# A minibinder against a DUF1890 family protein, mutant by mutant

The target, a DUF1890 family protein from Methanomicrobiaceae: MSEKNIIQKKPDSALLLLGCPQVPIQTSAALYLSGMLRRNNVDVTIAGTKSARALVEMADIDAQYTGKLQDIDRIIDHMSDGDFDADVSFVFVHNEAGVAYAATVQAISSGNVIAVVFGSETQARTSELDEIGCPAVTAQGSHNPLPLKRKIDGVLSWDA

The starting design, a 90-residue minibinder: GLLAIAREIQEILKAGAPLDRAVVLLAILVKGVFKNFREDPEAKRLGKRAPRVSRMVDEGDPEARREMAKAVKDIAEFLREMIRLGKYND

This is the structural model for those sequences.
Amino acid sequence: MSEKNIIQKKPDSALLLLGCPQVPIQTSAALYLSGMLRRNNVDVTIAGTKSARALVEMADIDAQYTGKLQDIDRIIDHMSDGDFDADVSFVFVHNEAGVAYAATVQAISSGNVIAVVFGSETQARTSELDEIGCPAVTAQGSHNPLPLKRKIDGVLSWDA
Amino acid sequence: GLLAIAREIQEILKAGAPLDRAVVLLAILVKGVFKNFREDPEAKRLGKRAPRVSRMVDEGDPEARREMAKAVKDIAEFLREMIRLGKYND
């Protein structure tokens, strides 16, 4: 399935779920995705580890690109209890923990779940995501954000 | 079934092997637990533990293997009890 058809209809709400920022492009890609979604009137929540949230806050001091920021484990609690959901959840994946978060969100969310795969071991992550049945967009790389941006642009092409 | 996945994780832990595959298996196990026991508060409590343990593995936390062993053991005990009660057929 191409990136252009993963989301066929503009969502009203989105969750971006960020793991530890050990790979430099995560923060810039998350801000880009959140900014583009918000420009399209999508209600965005970013949930991340403490360090992921700190980097987002430092990079976006006036909150121009981000919506609401929450703790990654607290958002899982809220979703599990039925207190939060999103039409689409973008799970950022560079390691096996990201795959675990994608699996959990798939099980507890009623919306679409898309893994955003980056870093140096993207083939392994994609194989693991296939095993759990989670659609993914993938761009190998730790420092150059442009390949991942292009894949994200494809996901945001929801005209059918 | 789900108990077979739990046993496979336990074999990896017993062998002292790297935990890369175990994290993926734990994700699959917990997805199954959430789907089979959506309304069960104990299933929710047990399942929410998995991503936290997986992050400990990624971060090289010295307690990661012990926490994984405990999480998997608790899930396996839950599944066996559900089978005993006739609430789950593995």
């Amino acid at each position: 399935m191409s990136e252009k058809n993963i989301i066929q209809k503009k969502p009203d709400s989105a969750l971006l779920l960020l793991g530890c920022p050990q790979v430099p492009i995560q923060t810039s890609a998350a801000l880009y995705l959140s900014g583009m979604l918000r420009r399209n009137n999508v209600d965005v929540t970013i949930a991340g580890t403490k360090s992921a949230r700190a980097l987002v806050e430092m990079a976006d001091i006036d909150a121009q690109y981000t919506g609401k920021l929450q703790d990654i484990d607290r958002i899982i609690d809220h979703m599990s209890d039925g207190d939060f959901d999103a039409d689409v959840s973008f799970v950022f994946v560079h390691n096996e923990a990201g795959v675990a978060y994608a699996a959990t969100v798939q099980a507890i969310s009623s919306g679409n779940v898309i893994a955003v795969v980056f870093g140096s071991e993207t083939q392994a992550r994609t194989s693991e995501l296939d095993e759990i049945g989670c659609p993914a967009v993938t761009a190998q790389g730790s420092h150059n954000p442009l390949p991942l941006k292009r894949k994200i642009d494809g996901v945001l092409s929801w005209d059918a | 079934g789900l108990l077979a996945i739990a046993r496979e994780i336990q074999e990896i832990l017993k062998a002292g092997a790297p935990l890369d595959r175990a994290v993926v298996l734990l994700a699959i196990l917990v997805k199954g637990v959430f789907k089979n026991f959506r309304e069960d508060p104990e299933a929710k409590r047990l399942g929410k533990r998995a991503p936290r343990v997986s992050r400990m593995v990624d971060e090289g936390d010295p307690e990661a293997r012990r926490e994984m062993a405990k999480a998997v053991k608790d899930i396996a005990e839950f599944l066996r009890e559900m089978i005993r009660l006739g609430k789950y057929n593995d």

The site was mostly helical. Target Ala100, Tyr101, Thr104, Ala107 and Ile108 formed a largely nonpolar patch, accompanied by two acidic groups: Asp73 and Asp77, which faced binder helix 3, and Glu96, Glu128 and Glu131, which faced binder helix 2. Target loops contributed Cys20 and Asn95.

Every structure and binding outcome here was computed, and nothing was measured. Each mutant was made from, and compared with, the best design so far, called the parent.

## 1. Ile28Met

The Ile28Met mutant's predicted binding paralleled the parent's. On binder helix 2, Ile28 had rested against target Glu131, and methionine did the same. Exchanging one nonpolar side chain for another presumably offered that carboxylate nothing new. The starting design remained the parent.

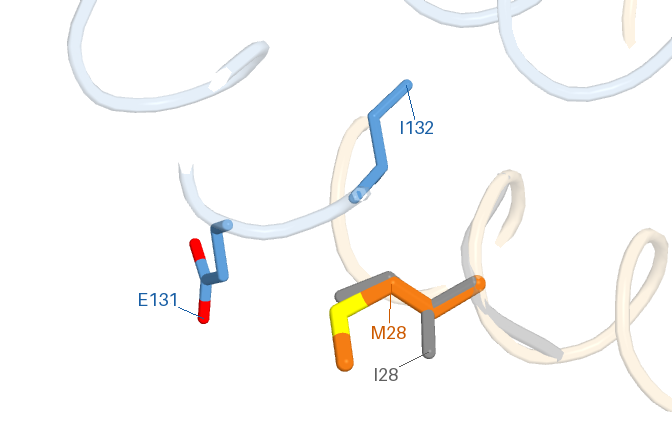
Ile28Met beside target Glu131 and Ile132, with the old side chain in gray, the new one in orange and target residues in blue. The close-ups each come from a single predicted structure, whose polar contacts are dashed; the text goes by what most predictions agree on, which may be fewer bonds.

## 2. Phe34Val/Asp58Asn

The Phe34Val/Asp58Asn mutant was expected to bind about as well as the parent. Phe34, on binder helix 2, had covered target Thr104, Ala107 and Ile108, whereas the smaller valine reached only Ala107, which binder Lys31 now touched too. On helix 3, Asn58 stayed against target Asn95 but lacked the hydrogen bond that aspartate had made. These losses had no evident net cost, and neither mutation was kept.

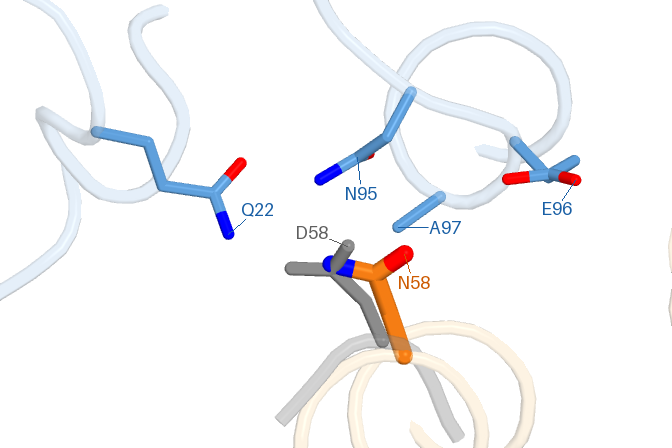
Asp58Asn with target Gln22, Asn95, Glu96 and Ala97.

## 3. Phe34Met/Arg38Lys

With Phe34Met/Arg38Lys in the binder, predicted binding stayed put. Methionine kept the contacts with target Ala107 and Ile108 and gave up Thr104, suggesting that a flexible nonpolar chain could stand in for the ring. Binder position 38, in a loop, had no stable target partner as either arginine or lysine. The parent was unchanged.

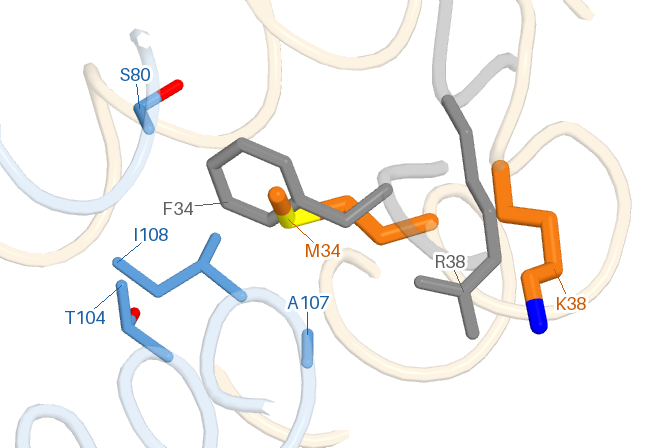
Phe34Met/Arg38Lys with target Ser80, Thr104, Ala107 and Ile108.

## 4. Ala27Ile/Arg55Glu

For Ala27Ile/Arg55Glu, the predicted standing was far below the parent's. Ala27, on binder helix 2, had sat against target Ala100. Arg55, on helix 3, had formed a salt bridge with target Asp73, hydrogen-bonded to Tyr101 and touched Cys20 and Thr49. The mutant could not be placed reliably on the target and was dropped. Glutamate may have repelled Asp73, or isoleucine may have crowded Ala100, but the pairing left those causes unresolved.

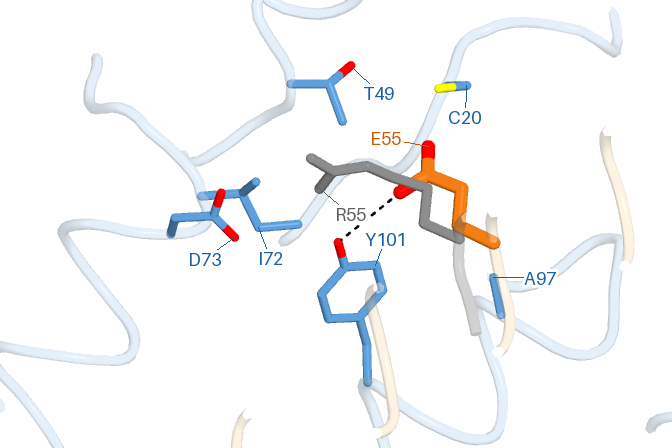
Arg55Glu with target Cys20, Thr49, Asp73 and Tyr101.

## 5. Glu59Leu

The Glu59Leu mutant's modelled binding was on a par with the parent's. Glu59, on binder helix 3, had leaned on target Cys20, while leucine found no lasting contact. That interaction therefore seemed to contribute little, and the parent stayed.

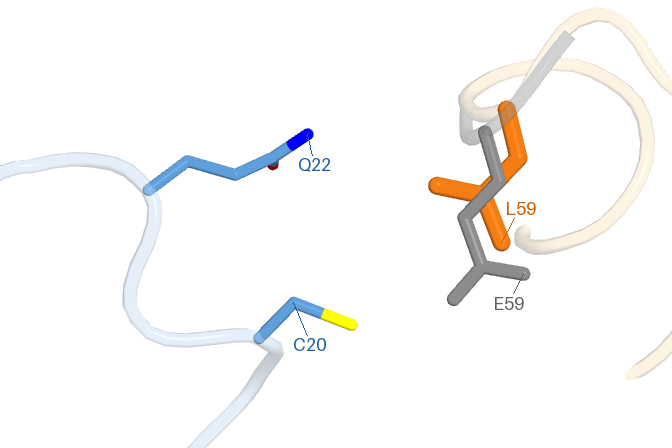
Glu59Leu with target Cys20 and Gln22.

## 6. Phe34Tyr

The Phe34Tyr mutant was predicted to bind much as the parent did, and was not kept. Like methionine, tyrosine held on to target Ala107 and Ile108 but lost Thr104. With valine also tolerated, binder position 34 appeared undemanding about side-chain shape.

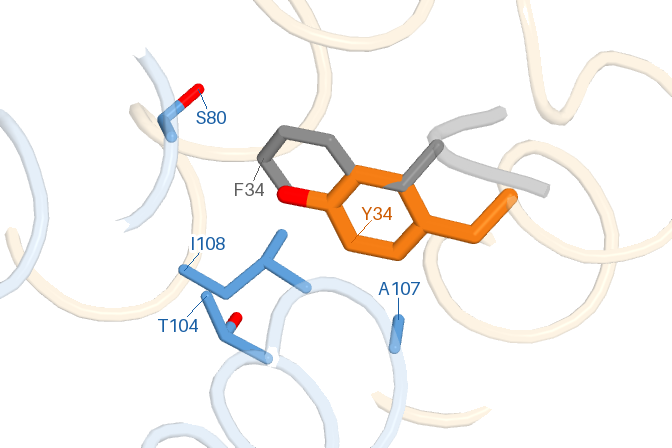
Phe34Tyr with target Ser80, Thr104, Ala107 and Ile108.

## 7. Arg21Tyr

When Arg21Tyr was made, predicted binding went down sharply. Arg21, on binder helix 2, had formed a salt bridge with target Glu131, which neutral tyrosine could not supply. Leaving that acid without a positive partner was a plausible cause, although the mutant gave no trustworthy bound structure in which to check. It was discarded.

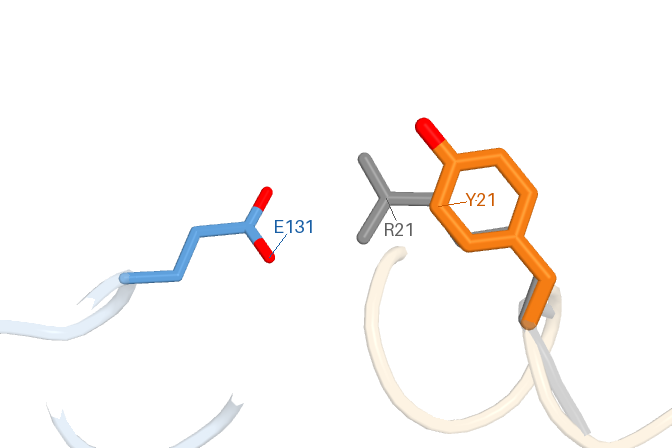
Arg21Tyr, laid onto the parent's pose, with target Glu131.

## 8. Val23Tyr/Arg55Ser

The pair Val23Tyr/Arg55Ser stood below the parent in predicted binding and was set aside. On binder helix 2, Tyr23 lay against target Glu96 as valine had. Ser55, however, only grazed target Tyr101 and lost arginine's other contacts, including the salt bridge to Asp73. The short, uncharged serine was the likelier cause, though it was not tested alone.

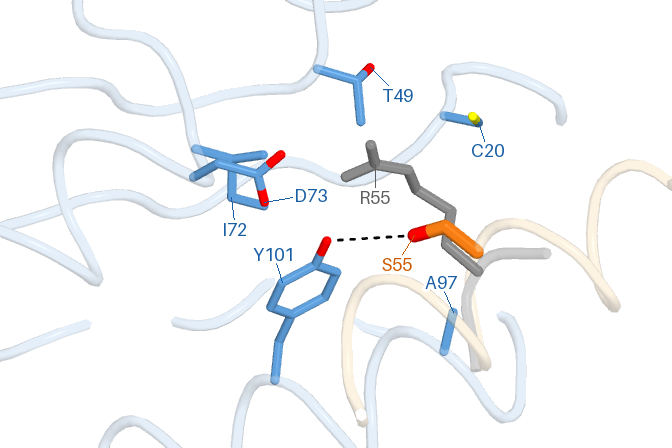
Arg55Ser with target Cys20, Thr49, Asp73 and Tyr101.

## 9. Ile28Arg/Lys35Glu

The Ile28Arg/Lys35Glu mutant far outperformed the parent in predicted binding. Where isoleucine had merely touched target Glu131, Arg28 formed a salt bridge with it and also lay against Ile132. Position 35, further along binder helix 2, had no stable target contact before or after.

Other binder residues shifted too. Arg21 lost its own bridge to target Glu131, Lys31 traded hydrogen bonds to target Gln106 and Ile132 for contact with Ala103, Arg55 settled against target Asp73, and Asp58 gained a hydrogen bond to the backbone of target Cys20. Arginine's charged tip and long aliphatic stem plausibly suited an acid beside a nonpolar residue, but Glu35 could have contributed indirectly. Both mutations were carried forward in the new parent.

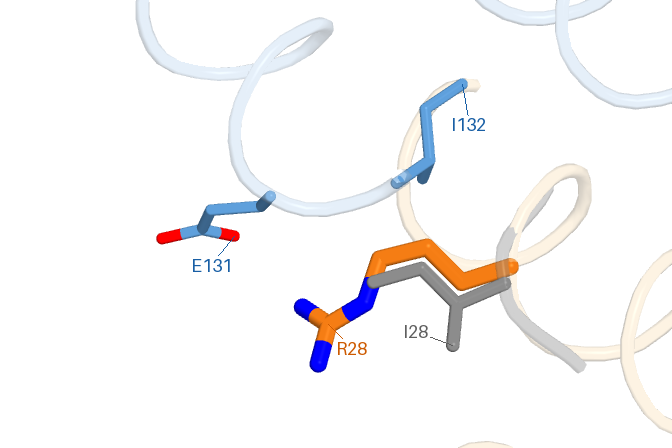
Ile28Arg with target Glu131 and Ile132.

## 10. Arg52Asn

The Arg52Asn mutant was expected to bind less avidly than its parent. Arg52, on binder helix 3, had formed a salt bridge with target Asp77, whereas the shorter, neutral asparagine only brushed Asp73. A new contact between binder Val24 and target Val99 apparently did not make up for the lost charge pair, so arginine stayed.

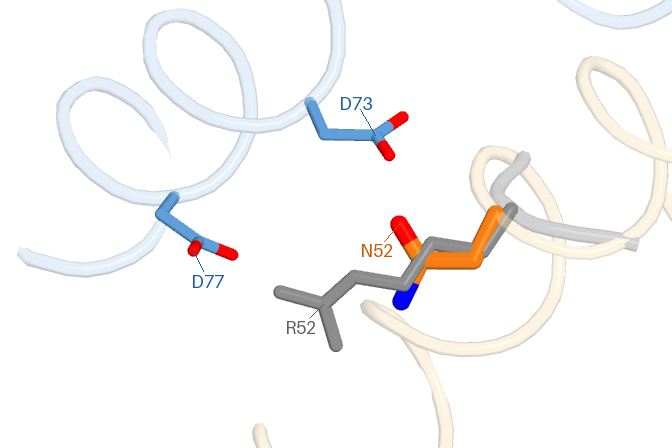
Arg52Asn with target Asp73 and Asp77.

## 11. Val53Ile/Asp58Glu

With Val53Ile/Asp58Glu on binder helix 3, predicted binding fell steeply. In this parent, Asp58 had hydrogen-bonded to target Gln22, Asn95 and the backbone of Cys20. Glutamate kept only the bond to Asn95, though it still touched Cys20 and Ala97. Binder Arg52 also lost its bridge to target Asp77, and binder Lys31 left target Ala103.

Since the charge was conserved, the extra methylene may have spoiled the geometry against the target loops. Position 53 had no steady target contact in either form, but isoleucine could have disturbed the binder's own packing. Neither mutation was kept.

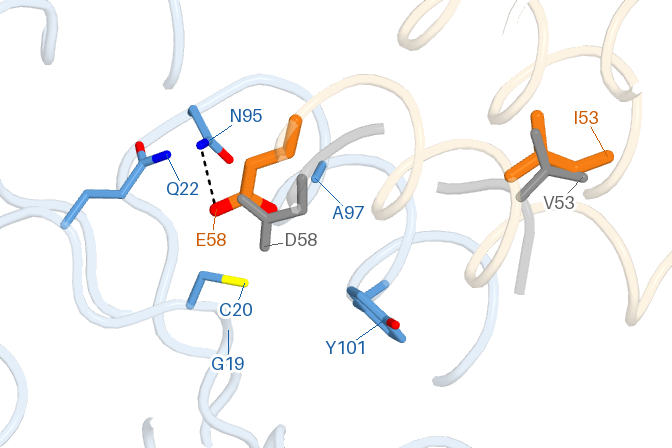
Val53Ile/Asp58Glu with target Gly19, Cys20, Gln22, Asn95, Ala97 and Tyr101.

## 12. Val30Ile/Lys48Arg

For Val30Ile/Lys48Arg, the predicted standing was above the parent's. On binder helix 2, Ile30 reached target Thr104, where the smaller valine had made no stable contact. On helix 3, Lys48 had touched target Asp77 and Ser80 and bridged only to Asp81. Arg48 bridged to both aspartates and hydrogen-bonded to Ser80, as a broad guanidinium group can.

Binder Ala27, Lys31 and Arg52 gained contacts with target Val99, the Ile132 backbone and Asp73, respectively. Meanwhile Lys31 left target Ala103, and binder Arg28 lost target Glu131 and Ile132, so that salt bridge was apparently not indispensable. Either mutation could have produced the gain, and the pair became the new parent.

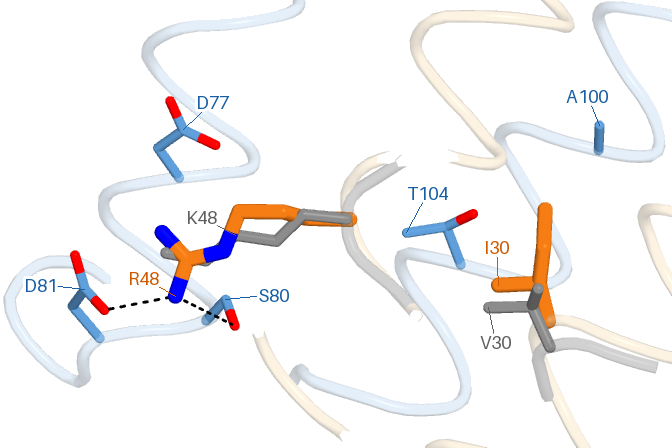
Val30Ile/Lys48Arg with target Asp77, Ser80, Asp81, Ala100 and Thr104.

## 13. Arg38Glu/Asp58Asn

The Arg38Glu/Asp58Asn mutant underperformed the parent in predicted binding by a wide margin. By now, the binder's loop residue Arg38 hydrogen-bonded to the backbone of target Ala107, and Asp58 had added target Tyr101 to its hydrogen-bond partners. The mutant yielded no dependable complex and was dropped.

Asp58Asn had been tolerated in mutant 2, which cast suspicion on the charge reversal at position 38. However, Asp58 had made fewer contacts in that earlier parent, so the same mutation might have cost more here.

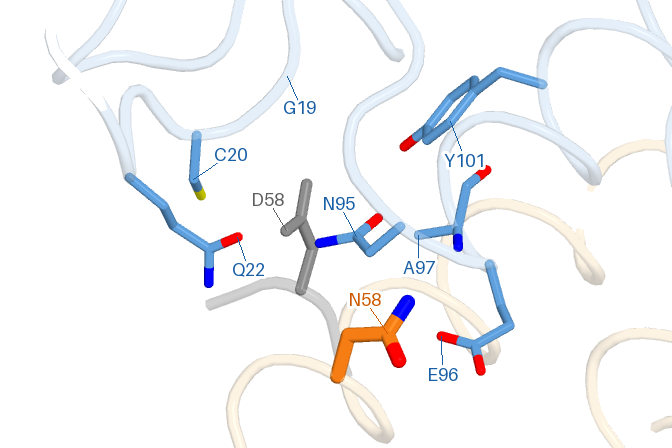
Asp58Asn with target Cys20, Gln22, Asn95, Ala97 and Tyr101.

## 14. Ala71Leu

The Ala71Leu mutant was predicted to bind far less avidly than the parent and was not kept. Position 71, on binder helix 4, made no stable target contact with either side chain. Even so, binder Ala27 lost target Val99, Ile30 lost target Thr104 and Arg48 lost its bridge to target Asp77, while Arg55 picked up target Thr49. Direct contacts at the mutated position could not explain this; the bulkier leucine may have displaced the binding helices from within.

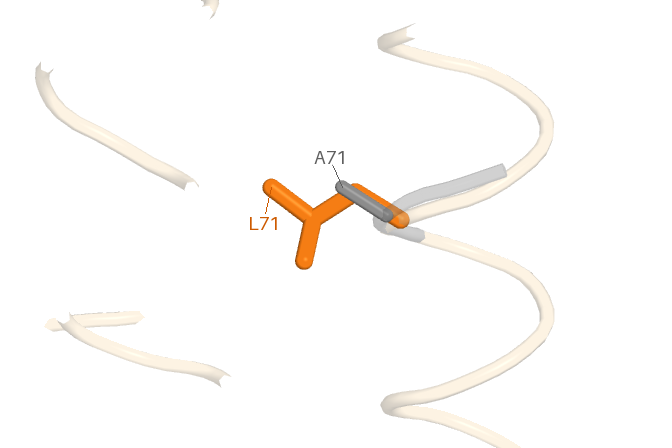
Ala71Leu, with no target residue close enough to be drawn.

## 15. Lys44Arg/Arg55Thr

When Lys44Arg/Arg55Thr was made on binder helix 3, predicted binding dropped a long way. Arg44 hydrogen-bonded to the backbone of target Ser80, which lysine had only skimmed. Thr55 hydrogen-bonded to target Tyr101 but gave up arginine's contact with Ile72 and its salt bridge to Asp73. Binder Arg52 also lost target Asp73 and Asp77, and Asp58 lost its bond to target Tyr101.

The parent stayed. Glutamate, serine and threonine at position 55 had all accompanied a decline, suggesting a need for a long, positive side chain, although each came with a second mutation.

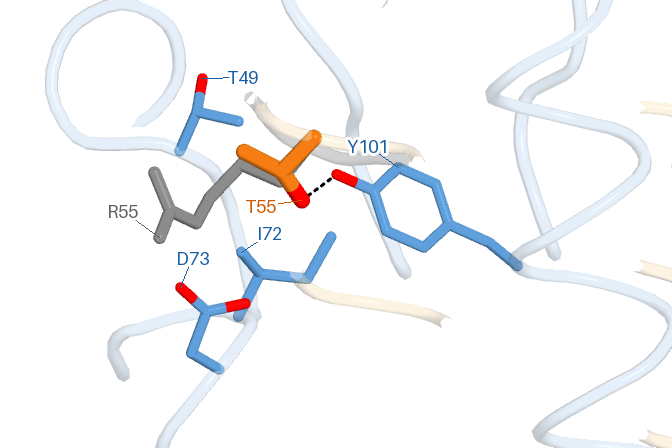
Arg55Thr with target Thr49, Ile72, Asp73 and Tyr101.

## 16. Val23Ala/Arg48Val

The pair Val23Ala/Arg48Val stood far below the parent in predicted binding and was discarded. Val48 touched target Thr104 in place of arginine's network with Asp77, Ser80 and Asp81, and Ala23 scarcely reached target Glu96. Binder Ile30 lost target Thr104, though Phe34 and Pro51 gained contacts on the nonpolar patch and binder Asp20 no longer sat near the like charge of target Glu96. The lost salt bridges probably outweighed those gains, but the smaller side chain at position 23 may also have mattered.

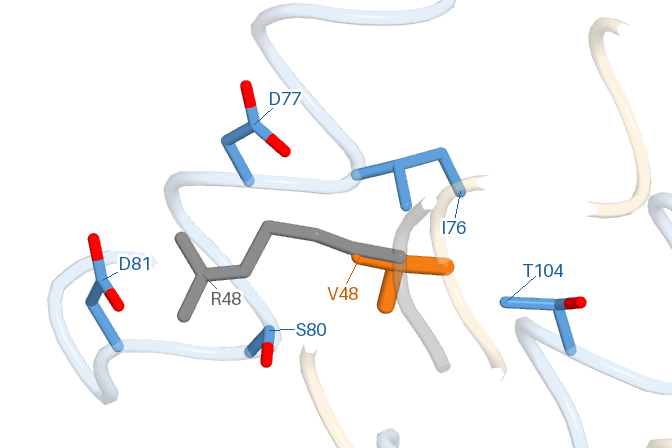
Arg48Val with target Ile76, Asp77, Ser80, Asp81 and Thr104.

## 17. Pro51Phe

The Pro51Phe mutant outperformed the parent in predicted binding. Pro51, on binder helix 3, had touched target Ile76 and Thr104; phenylalanine kept both and added Ile72 and Tyr101. Binder Phe34 gained target Ser80 and Thr104, Lys31 shifted its packing from target Gln106 to Ala103, and Arg55 came off target Tyr101. The ring probably filled a hydrophobic space that proline only partly occupied, and restoring a backbone NH may also have steadied the helix. The mutation was kept.

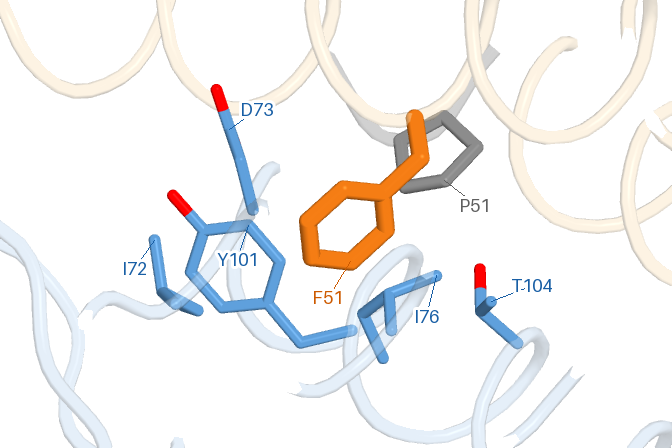
Pro51Phe with target Ile72, Asp73, Ile76, Tyr101 and Thr104.

## The final design and what the target favored

Mutant 17 was the best design overall, with predicted binding far better than the start's. It carried Ile28Arg/Val30Ile/Lys35Glu/Lys48Arg/Pro51Phe.

Its sequence: GLLAIAREIQEILKAGAPLDRAVVLLARLIKGVFENFREDPEAKRLGRRAFRVSRMVDEGDPEARREMAKAVKDIAEFLREMIRLGKYND

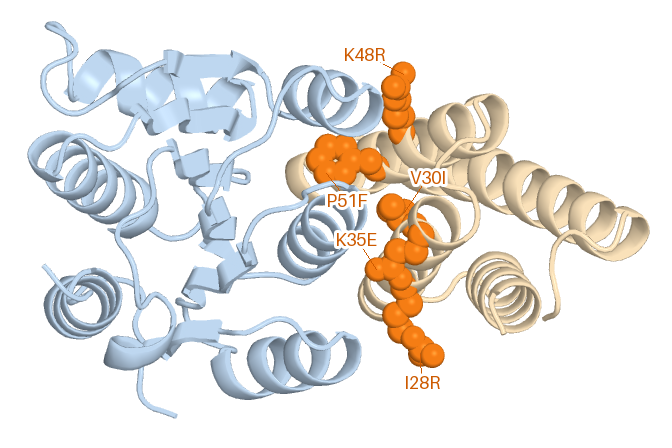
The whole final complex, with the target in pale blue, the binder in pale orange and side chains that differ from the start as orange spheres.

The predictions favored long, positive side chains along binder helix 3, with arginines at 48, 52 and 55 facing target Asp73, Asp77 and Asp81. Among them, they favored a large hydrophobic ring at 51, against target Ile72, Ile76, Tyr101 and Thr104. Aspartate at 58 made the richest hydrogen-bond network with the target loops.

On binder helix 2, the favored designs placed Ala27 and Ile30 on the nonpolar patch and carried Arg21, Arg28 and Glu35. Of these, only Arg21 was tested alone, and neither arginine kept a steady target contact in the final model. Binder position 34 accepted several largely nonpolar side chains, and 59 accepted leucine, at least in the starting design.

The predictions argued against replacing the helix 3 arginines with short or acidic residues, putting tyrosine at 21, or adding bulk at 71, away from the interface. On the evidence of paired mutations only, they also argued against lengthening Asp58 or reversing the charge of Arg38.